# Substitutions in a minibinder against ribose-5-phosphate isomerase A

The target was ribose-5-phosphate isomerase A from Sphingomonadaceae.

Target sequence: MVECLHDPGTIAALKRAAADAAIARVEDGMLVGLGTGTTVSFLIAGLGRRVTAGLRIEIVATSHATVRQAAAAGLPIRPFNSLASVDLAIDGADELDVQLRAIKGHGGAMLREKIVAAAAAHMVAIIDASKEVVTLGRGVLPVETLPFAATFVAHRVEALGASVSMRMAGNVPYRTDQNNIVLDCGFGALADPEGLASALSAIPGVLGHGLFLDEIDAAFVGRRDGVAHLIRAAQGVIL

Starting binder sequence: MRRRRRRRLLDLLIRALSGLPLDPAQVARIVRRVAARVGDDEARRELELDAEGHRVTITAERIEVR

Backbone model:
């Protein structure tokens, strides 16, 4: 069922407003990394209209789903495998804190999303206000693991203090575009996201996780009173 | 070193204001108000002001313009 996109207070309207703000920042000649998810769907549609109107860009996709959406919108796609960087990456998030640290991965594309975000000269998050949190960990933290290692990794993550469930697609395990397993890990409020990210990365078989602690430079947040533009402050900038 | 931190902050602020429907005089007024407040030792913690129809909030973590 398609939501009414004309209601200005709906989650969909807030996602569109954030996406529209990001669309306005895309310039001729850019190579743009595009995330995955419903907020990014508004971005793709809007960029498609700009390209039809003469905007000259190329995009890099973070998932098979984004490739299909971008192609349908007429966006010129470049494969990432021969690239070292992109000019701008724009992506959603599942949670965003006051430091612009994020949890991502509920859409299943976090590995490619993190690669493209890390390769970006400037990484911008687009979210609606329901994604703003004081402390990361309101929802689950996704972890992508080799199928060979899935039970081993689950036990190691449980030992770090999480309740762990394997993500399912109906009656079978969900598989990422890289054919890997996703573990949805409930840690609760994260006291030390940096330490947790290090611990997860140290487990053999973990290919990636949903903690985006350093990648996001700025965000557009669709709130009921308008779009907020957030910019991460470098340590010591304020003083 | 305070001049370098101030310059970096004001550059970030100008970036945060870019793309808003503000003419250069409006941008300059916002920047001057922020610069004056940042130079005060008592303003090191957090800055919040309304200027030219926008709310500007600056903390140790981020600049927010809405």
């Amino acid at each position: 069922m398609v939501e009414c996109l004309h209601d200005p207070g709906t989650i969909a309207a807030l996602k569109r407003a954030a996406a529209d703000a990001a669309i306005a920042r895309v310039e001729d000649g850019m190579l743009v990394g595009l995330g995955t998810g419903t907020t990014v769907s508004f971005l793709i549609a809007g960029l498609g209209r700009r390209v039809t109107a003469g905007l000259r860009i190329e995009i890099v996709a973070t998932s098979h789903a984004t490739v299909r959406q971008a192609a349908a919108a007429g966006l010129p796609i470049r494969p990432f495998n021969s690239l070292a960087s992109v000019d701008l990456a724009i992506d959603g998030a599942d949670e965003l804190d006051v430091q612009l640290r994020a949890i991502k991965g509920h859409g299943g594309a976090m590995l490619r999303e993190k690669i493209v975000a890390a390769a970006a000269a400037h990484m911008v998050a687009i979210i609606d206000a329901s994604k703003e949190v004081v402390t990361l960990g309101r929802g689950v933290l996704p972890v992508e693991t080799l199928p060979f290692a899935a039970t081993f990794v689950a036990h190691r993550v449980e030992a770090l203090g999480a309740s762990v469930s394997m993500r399912m697609a109906g009656n079978v395990p969900y598989r990422t575009d890289q054919n890997n397993i996703v573990l949805d890990c409930g840690f609760g409020a994260l006291a030390d996201p940096e330490g947790l990210a290090s611990a997860l990365s140290a487990i053999p078989g973990v290919l990636g996780h949903g903690l985006f602690l350093d990648e996001i430079d700025a965000a557009f947040v669709g709130r009921r009173d308008g779009v907020a533009h957030l910019i991460r402050a470098a340590q010591g900038v304020i003083l | 070193m305070r001049r370098r931190r101030r310059r970096r902050l004001l550059d970030l602020l100008i970036r945060a204001l870019s793309g808003l429907p503000l003419d250069p005089a409006q941008v300059a007024r916002i920047v001057r108000r922020v610069a004056a407040r940042v130079g005060d030792d008592e303003a090191r913690r957090e800055l919040e002001l309304d200027a030219e129809g926008h709310r500007v909030t600056i903390t140790a973590e981020r600049i927010e313009v809405r």

All structures and binding changes described here were predicted by computation, and none was observed in an experiment.

## 1. M1S and E61H

With M1S and E61H, the predicted affinity of the binder for the target rose. Binder position 1 made no lasting contact with either side chain. In a binder loop, H61 packed against target V98 and Q99 and formed a backbone hydrogen bond with A233, just as E61 had. Removing a negative charge may have helped, but the unchanged contacts did not explain the gain. This mutant became the parent, the design on which further substitutions were made.

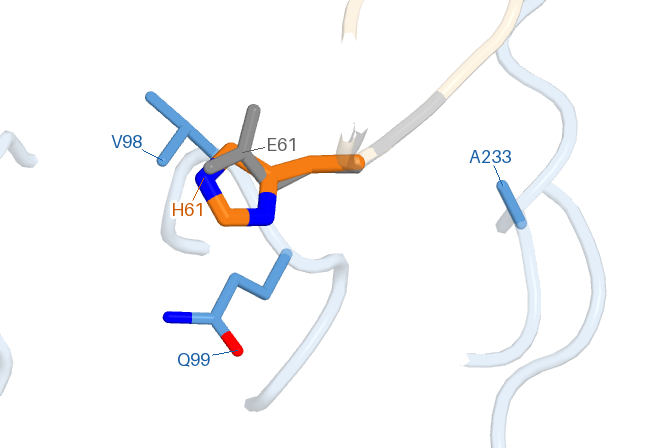
Binder E61H, with the old side chain in gray, the new one in orange, and target V98, Q99 and A233 in blue. Throughout, dashed lines are the polar contacts of just the one model drawn; a bond that most other predictions lack is treated as absent in the text.

## 2. E42R and R45G

As a variant of the parent, E42R with R45G was predicted to be about as effective a binder. Both positions lay in a binder loop: 42 had no regular partner on the target, and 45 only grazed target L239, whether arginine or glycine. Binder I63 lost its packing against target I238 at no apparent net cost. Neither original loop side chain seemed essential, and the parent was kept.

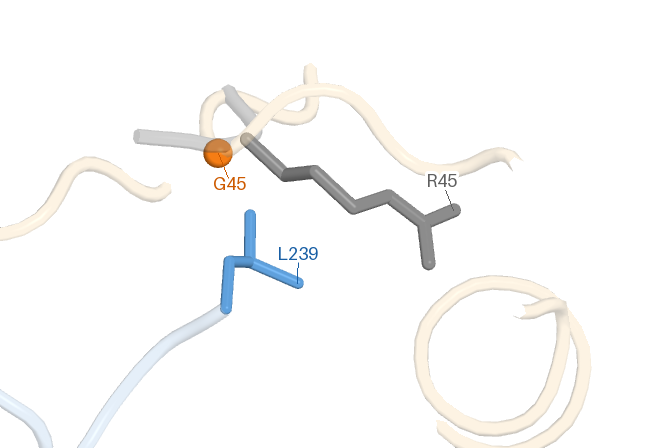
Binder R45G beside target L239.

## 3. H61T and R66W

The mutant carrying H61T and R66W was classed as affinity-lowering in the predictions. Binder T61 kept the contacts with target Q99 and A233 and hydrogen-bonded to the backbone of V98. At the end of the binder's third strand, R66 had formed a salt bridge with target D225 while lying near the like-charged R223. W66 instead packed against target R223, D225, G226 and A228. Losing the salt bridge or the histidine may have outweighed the new contacts, and neither substitution was kept.

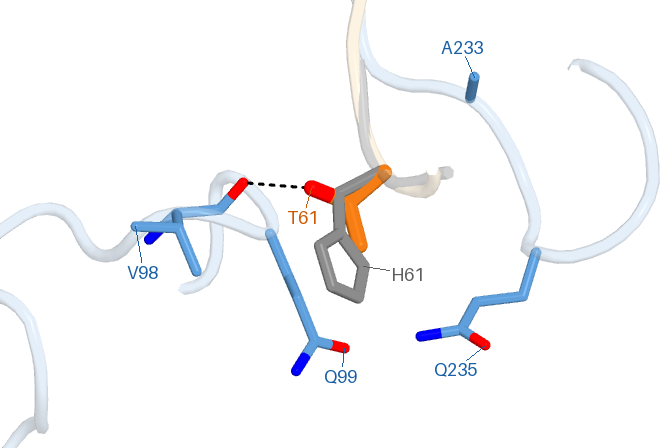
Binder H61T with target V98, Q99, A233 and Q235.

## 4. R5F and H61M

Benchmarked against the parent, the mutant with R5F and H61M ranked far lower for predicted binding. In the parent, R5 in the binder's first helix rested against target G236, and binder H61 met target V98, Q99 and A233. Both substitutions put hydrophobic side chains in place of polar ones, but no reliable bound structure emerged to show which mattered. The parent stayed.

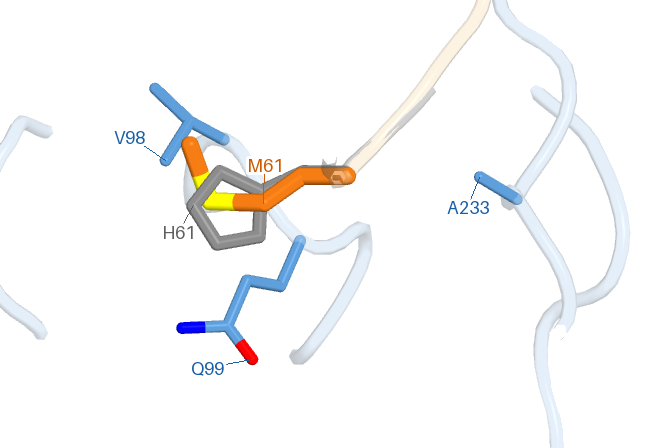
Binder H61M with target V98, Q99 and A233.

## 5. E42P and R62F

The E42P and R62F substitutions together reduced predicted affinity and were dropped. Binder position 42 remained out of contact. In the third strand, binder R62 had packed against target V98, L100 and L230, whereas F62 reached only V98 and L230. The long, flexible arginine may have fitted this hydrophobic patch better than a rigid ring, despite the nearby positive charge of target R223. Proline could also have strained the binder loop.

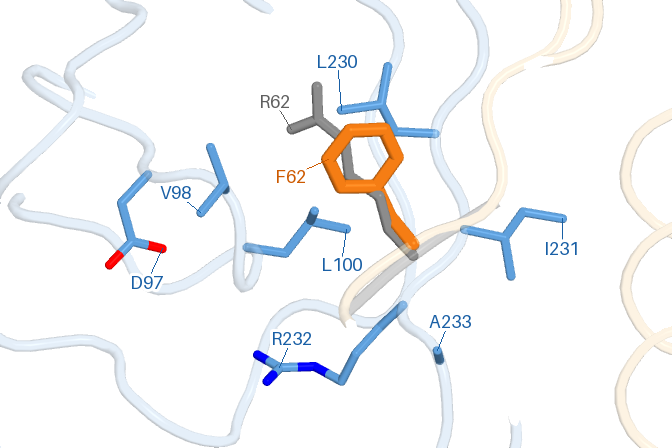
Binder R62F among target residues including V98, L100 and L230.

## 6. R45Q and A60V

Taken as a pair, R45Q and A60V were expected to make binding far less tight than the parent's. Both binder loop residues had been peripheral, with R45 brushing target L239 and A60 brushing target A233 and I238. The mutant could not be placed reliably on the target, and such faint contacts did not explain the loss. One possibility was that branched valine disturbed the turn leading into the third strand. The parent was retained.

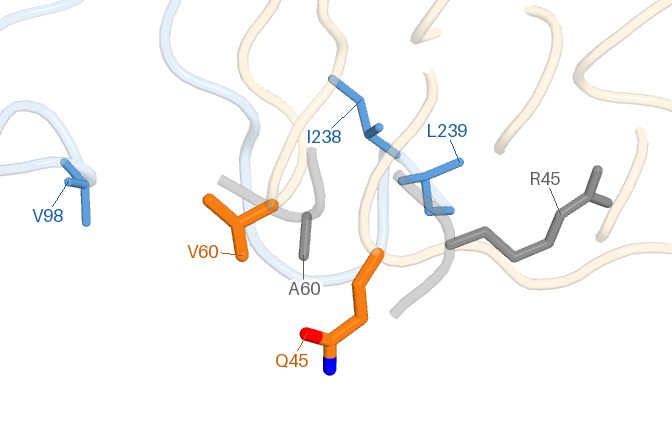
Binder R45Q and A60V, overlaid on the parent's pose, with target V98, I238 and L239.

## 7. R15E and T57I

With R15E and T57I, the binder's computed affinity rose. In the first helix, binder R15 had scarcely reached target H229, whereas E15 hydrogen-bonded to target H122 and packed against I231. A carboxylate is a good acceptor for a histidine NH, which offered a plausible reason for the gain. Binder position 57, in the second strand, made no lasting contact before or after, although isoleucine may have stabilized that strand. Both substitutions passed into the new parent.

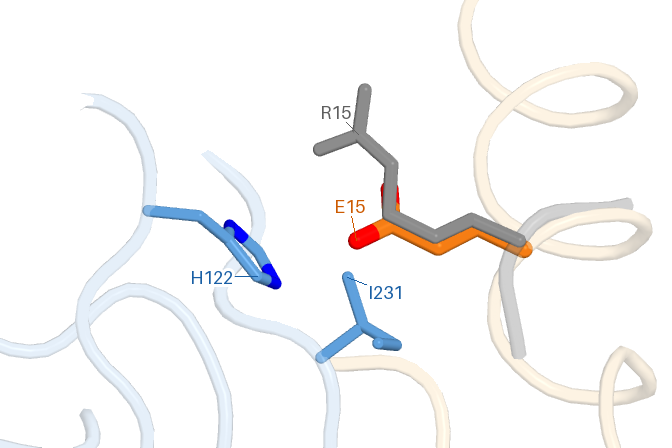
Binder R15E with target H122 and I231.

## 8. R62Q and R66Y

As a variant of this parent, R62Q with R66Y was predicted to be a far weaker binder. Binder R62 had covered target V98, L100 and L230, and binder R66 had leaned on target A228. Both sat near target R223, so neutral replacements might have eased repulsion, yet the mutant gave no dependable complex. The arginines' packing or their part in the binder's fold may have mattered more. The parent stood.

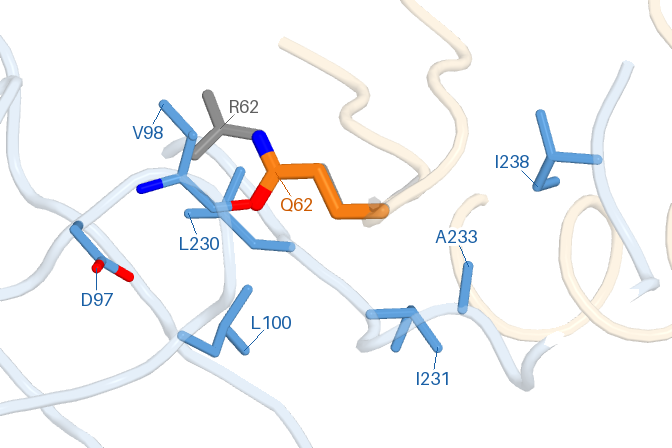
Binder R62Q among target residues including V98, L100 and L230.

## 9. I63R and R66W

The predictions marked the mutant with I63R and R66W as strongly affinity-lowering, and it was set aside. In the parent, binder I63 paired its backbone with target I231 and packed against I238, while binder R66 touched target A228. The mutant's binding mode was unresolved. A charge at the nonpolar position 63 was a plausible cause, but R66W had also appeared in an earlier losing mutant.

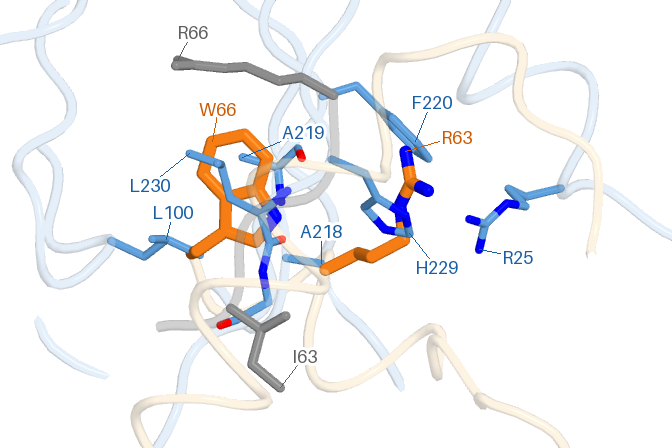
Binder I63R and R66W, overlaid on the parent's pose, near target F220, H229, L230 and I231.

## 10. A43E and R62W

Compared with the parent, the mutant with A43E and R62W ranked far lower for modelled binding. Binder A43 was a loop residue with no stable target contact, while binder R62 lay across target V98, L100 and L230. No trustworthy structure showed the new contacts. As with phenylalanine, an aromatic ring may have fitted poorly at 62, though the added loop charge could have contributed. The parent was unchanged.

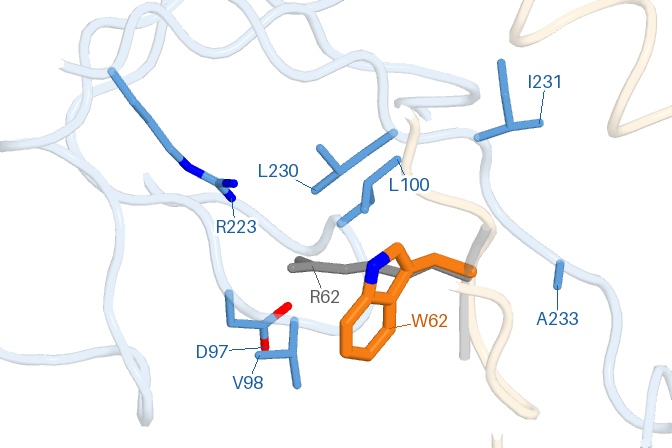
Binder R62W near target V98, L100, R223 and L230.

## 11. T59Y and H61L

The T59Y and H61L substitutions sharply reduced predicted affinity and were not kept. In the second strand, binder T59 had only skimmed target I238, whereas binder H61 had engaged target V98, Q99 and A233. The mutant's placement was uncertain. Threonine, methionine and leucine at 61 had now all accompanied losses, suggesting a preference for histidine, although each had come with a second substitution.

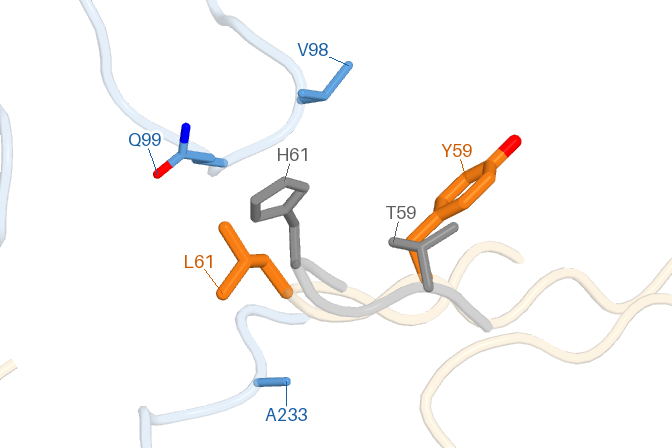
Binder H61L and T59Y with target V98, Q99 and A233.

## 12. R62L and I63V

Taken together, R62L and I63V gave a mutant expected to bind far less tightly than the parent. Binder L62 kept target V98 and L230 but lost L100, and binder V63 kept its backbone bond to target I231 but lost I238. The binder also shifted: its R2 gained hydrogen bonds to the backbone of target A120 and A121 and a salt bridge with D217, while its R5 and L9 lost packing along target G236 to I238. Shorter side chains on the strand apparently cost more than the new polar contacts repaid. The parent remained.

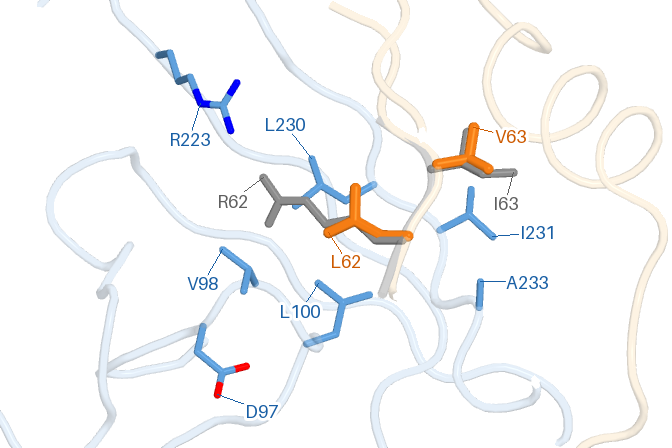
Binder R62L and I63V near target V98, L100, L230 and I231.

## 13. R45M and R62V

With R45M and R62V, predicted affinity fell steeply, so the parent was kept. No credible bound arrangement was found. Binder R45 had made only glancing contact with target L239 and had earlier tolerated glycine, which pointed toward position 62. Valine was probably too short to span target V98, L100 and L230 as arginine had, and hydrophobicity alone seemed insufficient there.

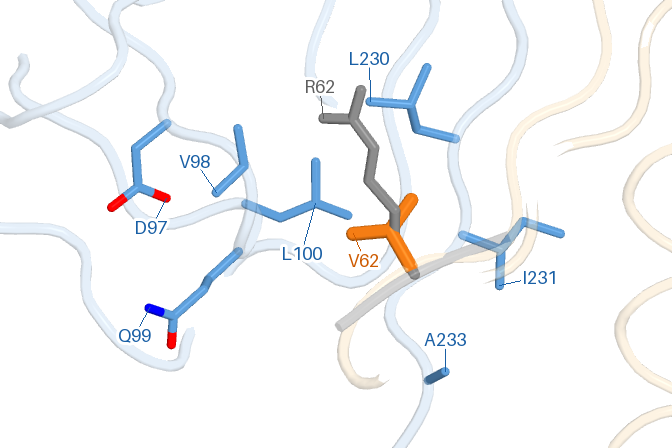
Binder R62V among target residues including V98, L100 and L230.

## 14. P21G and A60P

Relative to the parent, P21G with A60P was predicted to be a stronger binder. Binder loop position 21 stayed out of contact, and P60, like the alanine before it, only brushed the target. The main changes lay elsewhere: binder L20 gained packing against target F220 and H229, and binder R44 against target L239, while binder R5 and L9 lost contacts along target G236 to I238. Glycine may have freed the neighboring L20 to settle, and proline may have stiffened the turn before the third strand. This mutant became the parent.

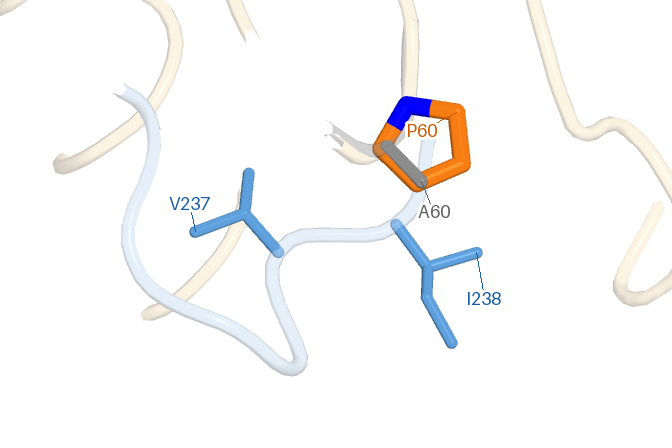
Binder A60P with target V237 and I238.

## 15. L20F and V65T

The mutant with L20F and V65T was computed to be strongly affinity-lowering and was discarded. Binder F20 lost the packing that leucine had made against target F220 and H229, perhaps because the ring did not fit. In the third strand, binder T65 kept the backbone bond to target H229 but carried a hydroxyl where valine had a methyl group. Binder E64 gained contact with target A228, and binder R44 lost target L239. Either substitution could have been responsible.

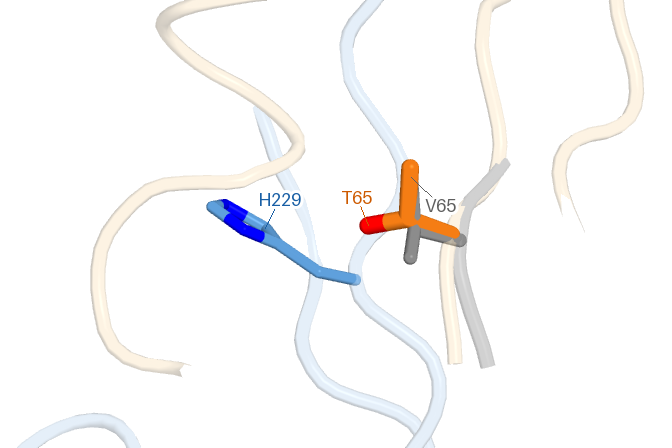
Binder V65T beside target H229.

## 16. R44F and E64F

Set against the parent, the mutant with R44F and E64F ranked far lower for predicted binding. Binder loop residue R44 had rested on target L239, and binder E64, in the third strand, had packed against target L230 and formed a salt bridge with R223. The mutant yielded no convincing complex, but phenylalanine could not have made that bridge. Its loss may have left binder R62 and R66 facing target R223 without a balancing charge. The parent stayed.

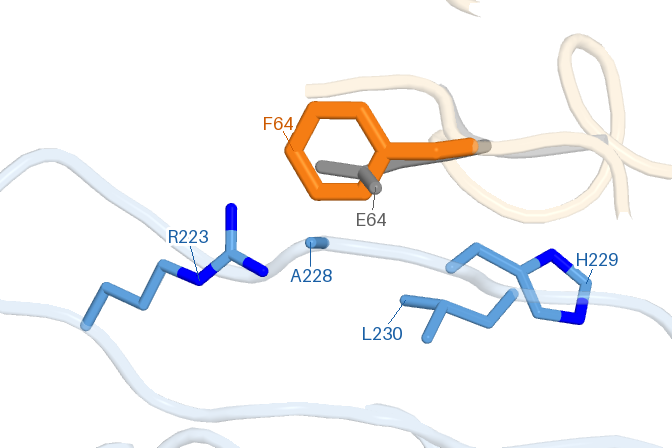
Binder E64F with target R223, A228, H229 and L230.

## 17. R32A and G39D

The R32A and G39D substitutions enhanced predicted affinity. Both lay in the binder's second helix, without lasting target contact before or after. Elsewhere, binder R5 and L9 regained packing against target V237 and I238, respectively, and the bond from binder E15 to target H122, which had lapsed, returned. Binder V38 and R44 lost contact with target L239. The effect was presumably indirect, perhaps through helix positioning or a lower positive charge on this arginine-rich binder. Both substitutions were carried forward.

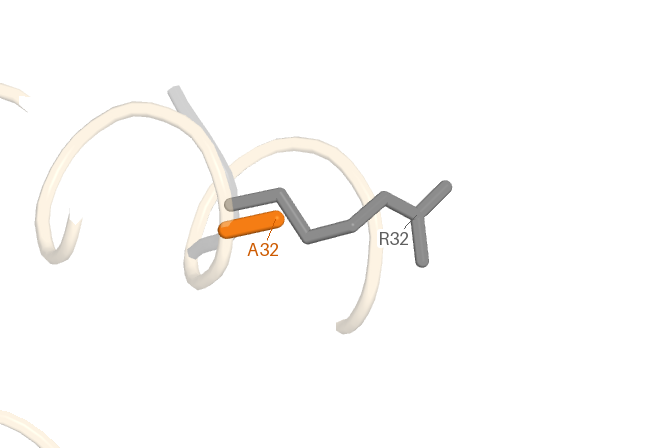
Binder R32A, with no target residue near enough to be drawn.

## 18. R45V and I63K

Taken as a pair, R45V and I63K were expected to leave binding far weaker than the parent's, and neither was kept. Binder R45 had hardly touched target L239, whereas binder I63 had bonded to the backbone of target I231 and packed against I238. The mutant had no well-defined position on the target. Lysine echoed the earlier arginine result, suggesting that a positive charge was poorly tolerated at 63.

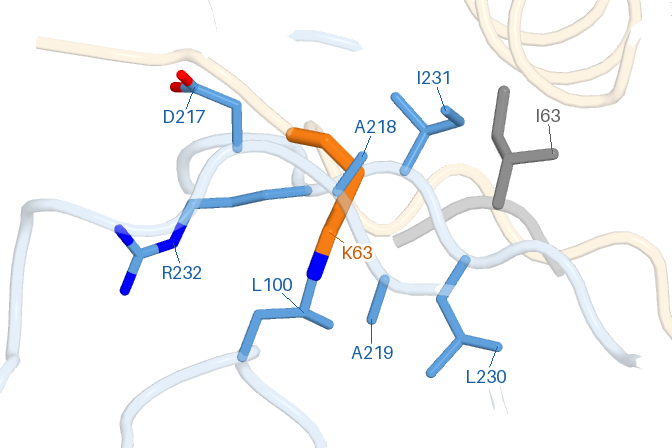
Binder I63K, overlaid on the parent's pose, near target L230, I231 and R232.

## The best design and what this target wants

The best design was mutant 17, which carried M1S, R15E, P21G, R32A, G39D, T57I, A60P and E61H. It ranked far above the starting binder in predicted binding, and its interface was modelled with confidence.

Final binder sequence: SRRRRRRRLLDLLIEALSGLGLDPAQVARIVARVAARVDDDEARRELELDAEGHRVIITPHRIEVR

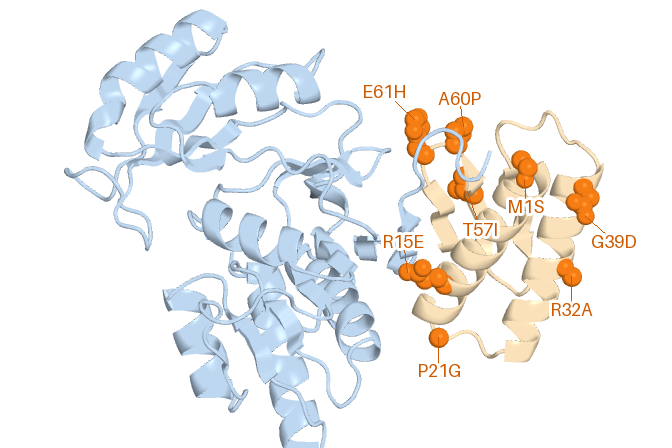
The final complex, with the target in pale blue, the binder in pale orange, and side chains that differ from the start as orange spheres.

The predictions favored a binder strand laid along the target's own, with backbone hydrogen bonds from binder positions 61, 63 and 65 to target A233, I231 and H229. On this stretch they preferred histidine at 61 beside target Q99, a long arginine at 62 across target V98, L100 and L230, and nonpolar isoleucine at 63 against target I238. Glutamate at 64 paired with target R223, and valine at 65 and arginine at 66 were best left in place.

The binder's first helix supplied much of the remaining interface. Its R5, R8 and L9 lay along target G236 to L239, and its L12 and A16 covered target I231. The favored design also had a hydrogen-bond acceptor, glutamate, at 15 for target H122, and leucine at 20 for target F220, V227 and H229. Outside that helix, glycine at 21 with proline at 60 helped, as did alanine at 32 with aspartate at 39.

The predictions disfavored replacing binder R62, putting a positive charge at 63, removing the acid at 64, and placing aliphatic residues at 61 or aromatic ones at 20 or 66. Because every mutant carried two substitutions, each of these single-position preferences remained an inference.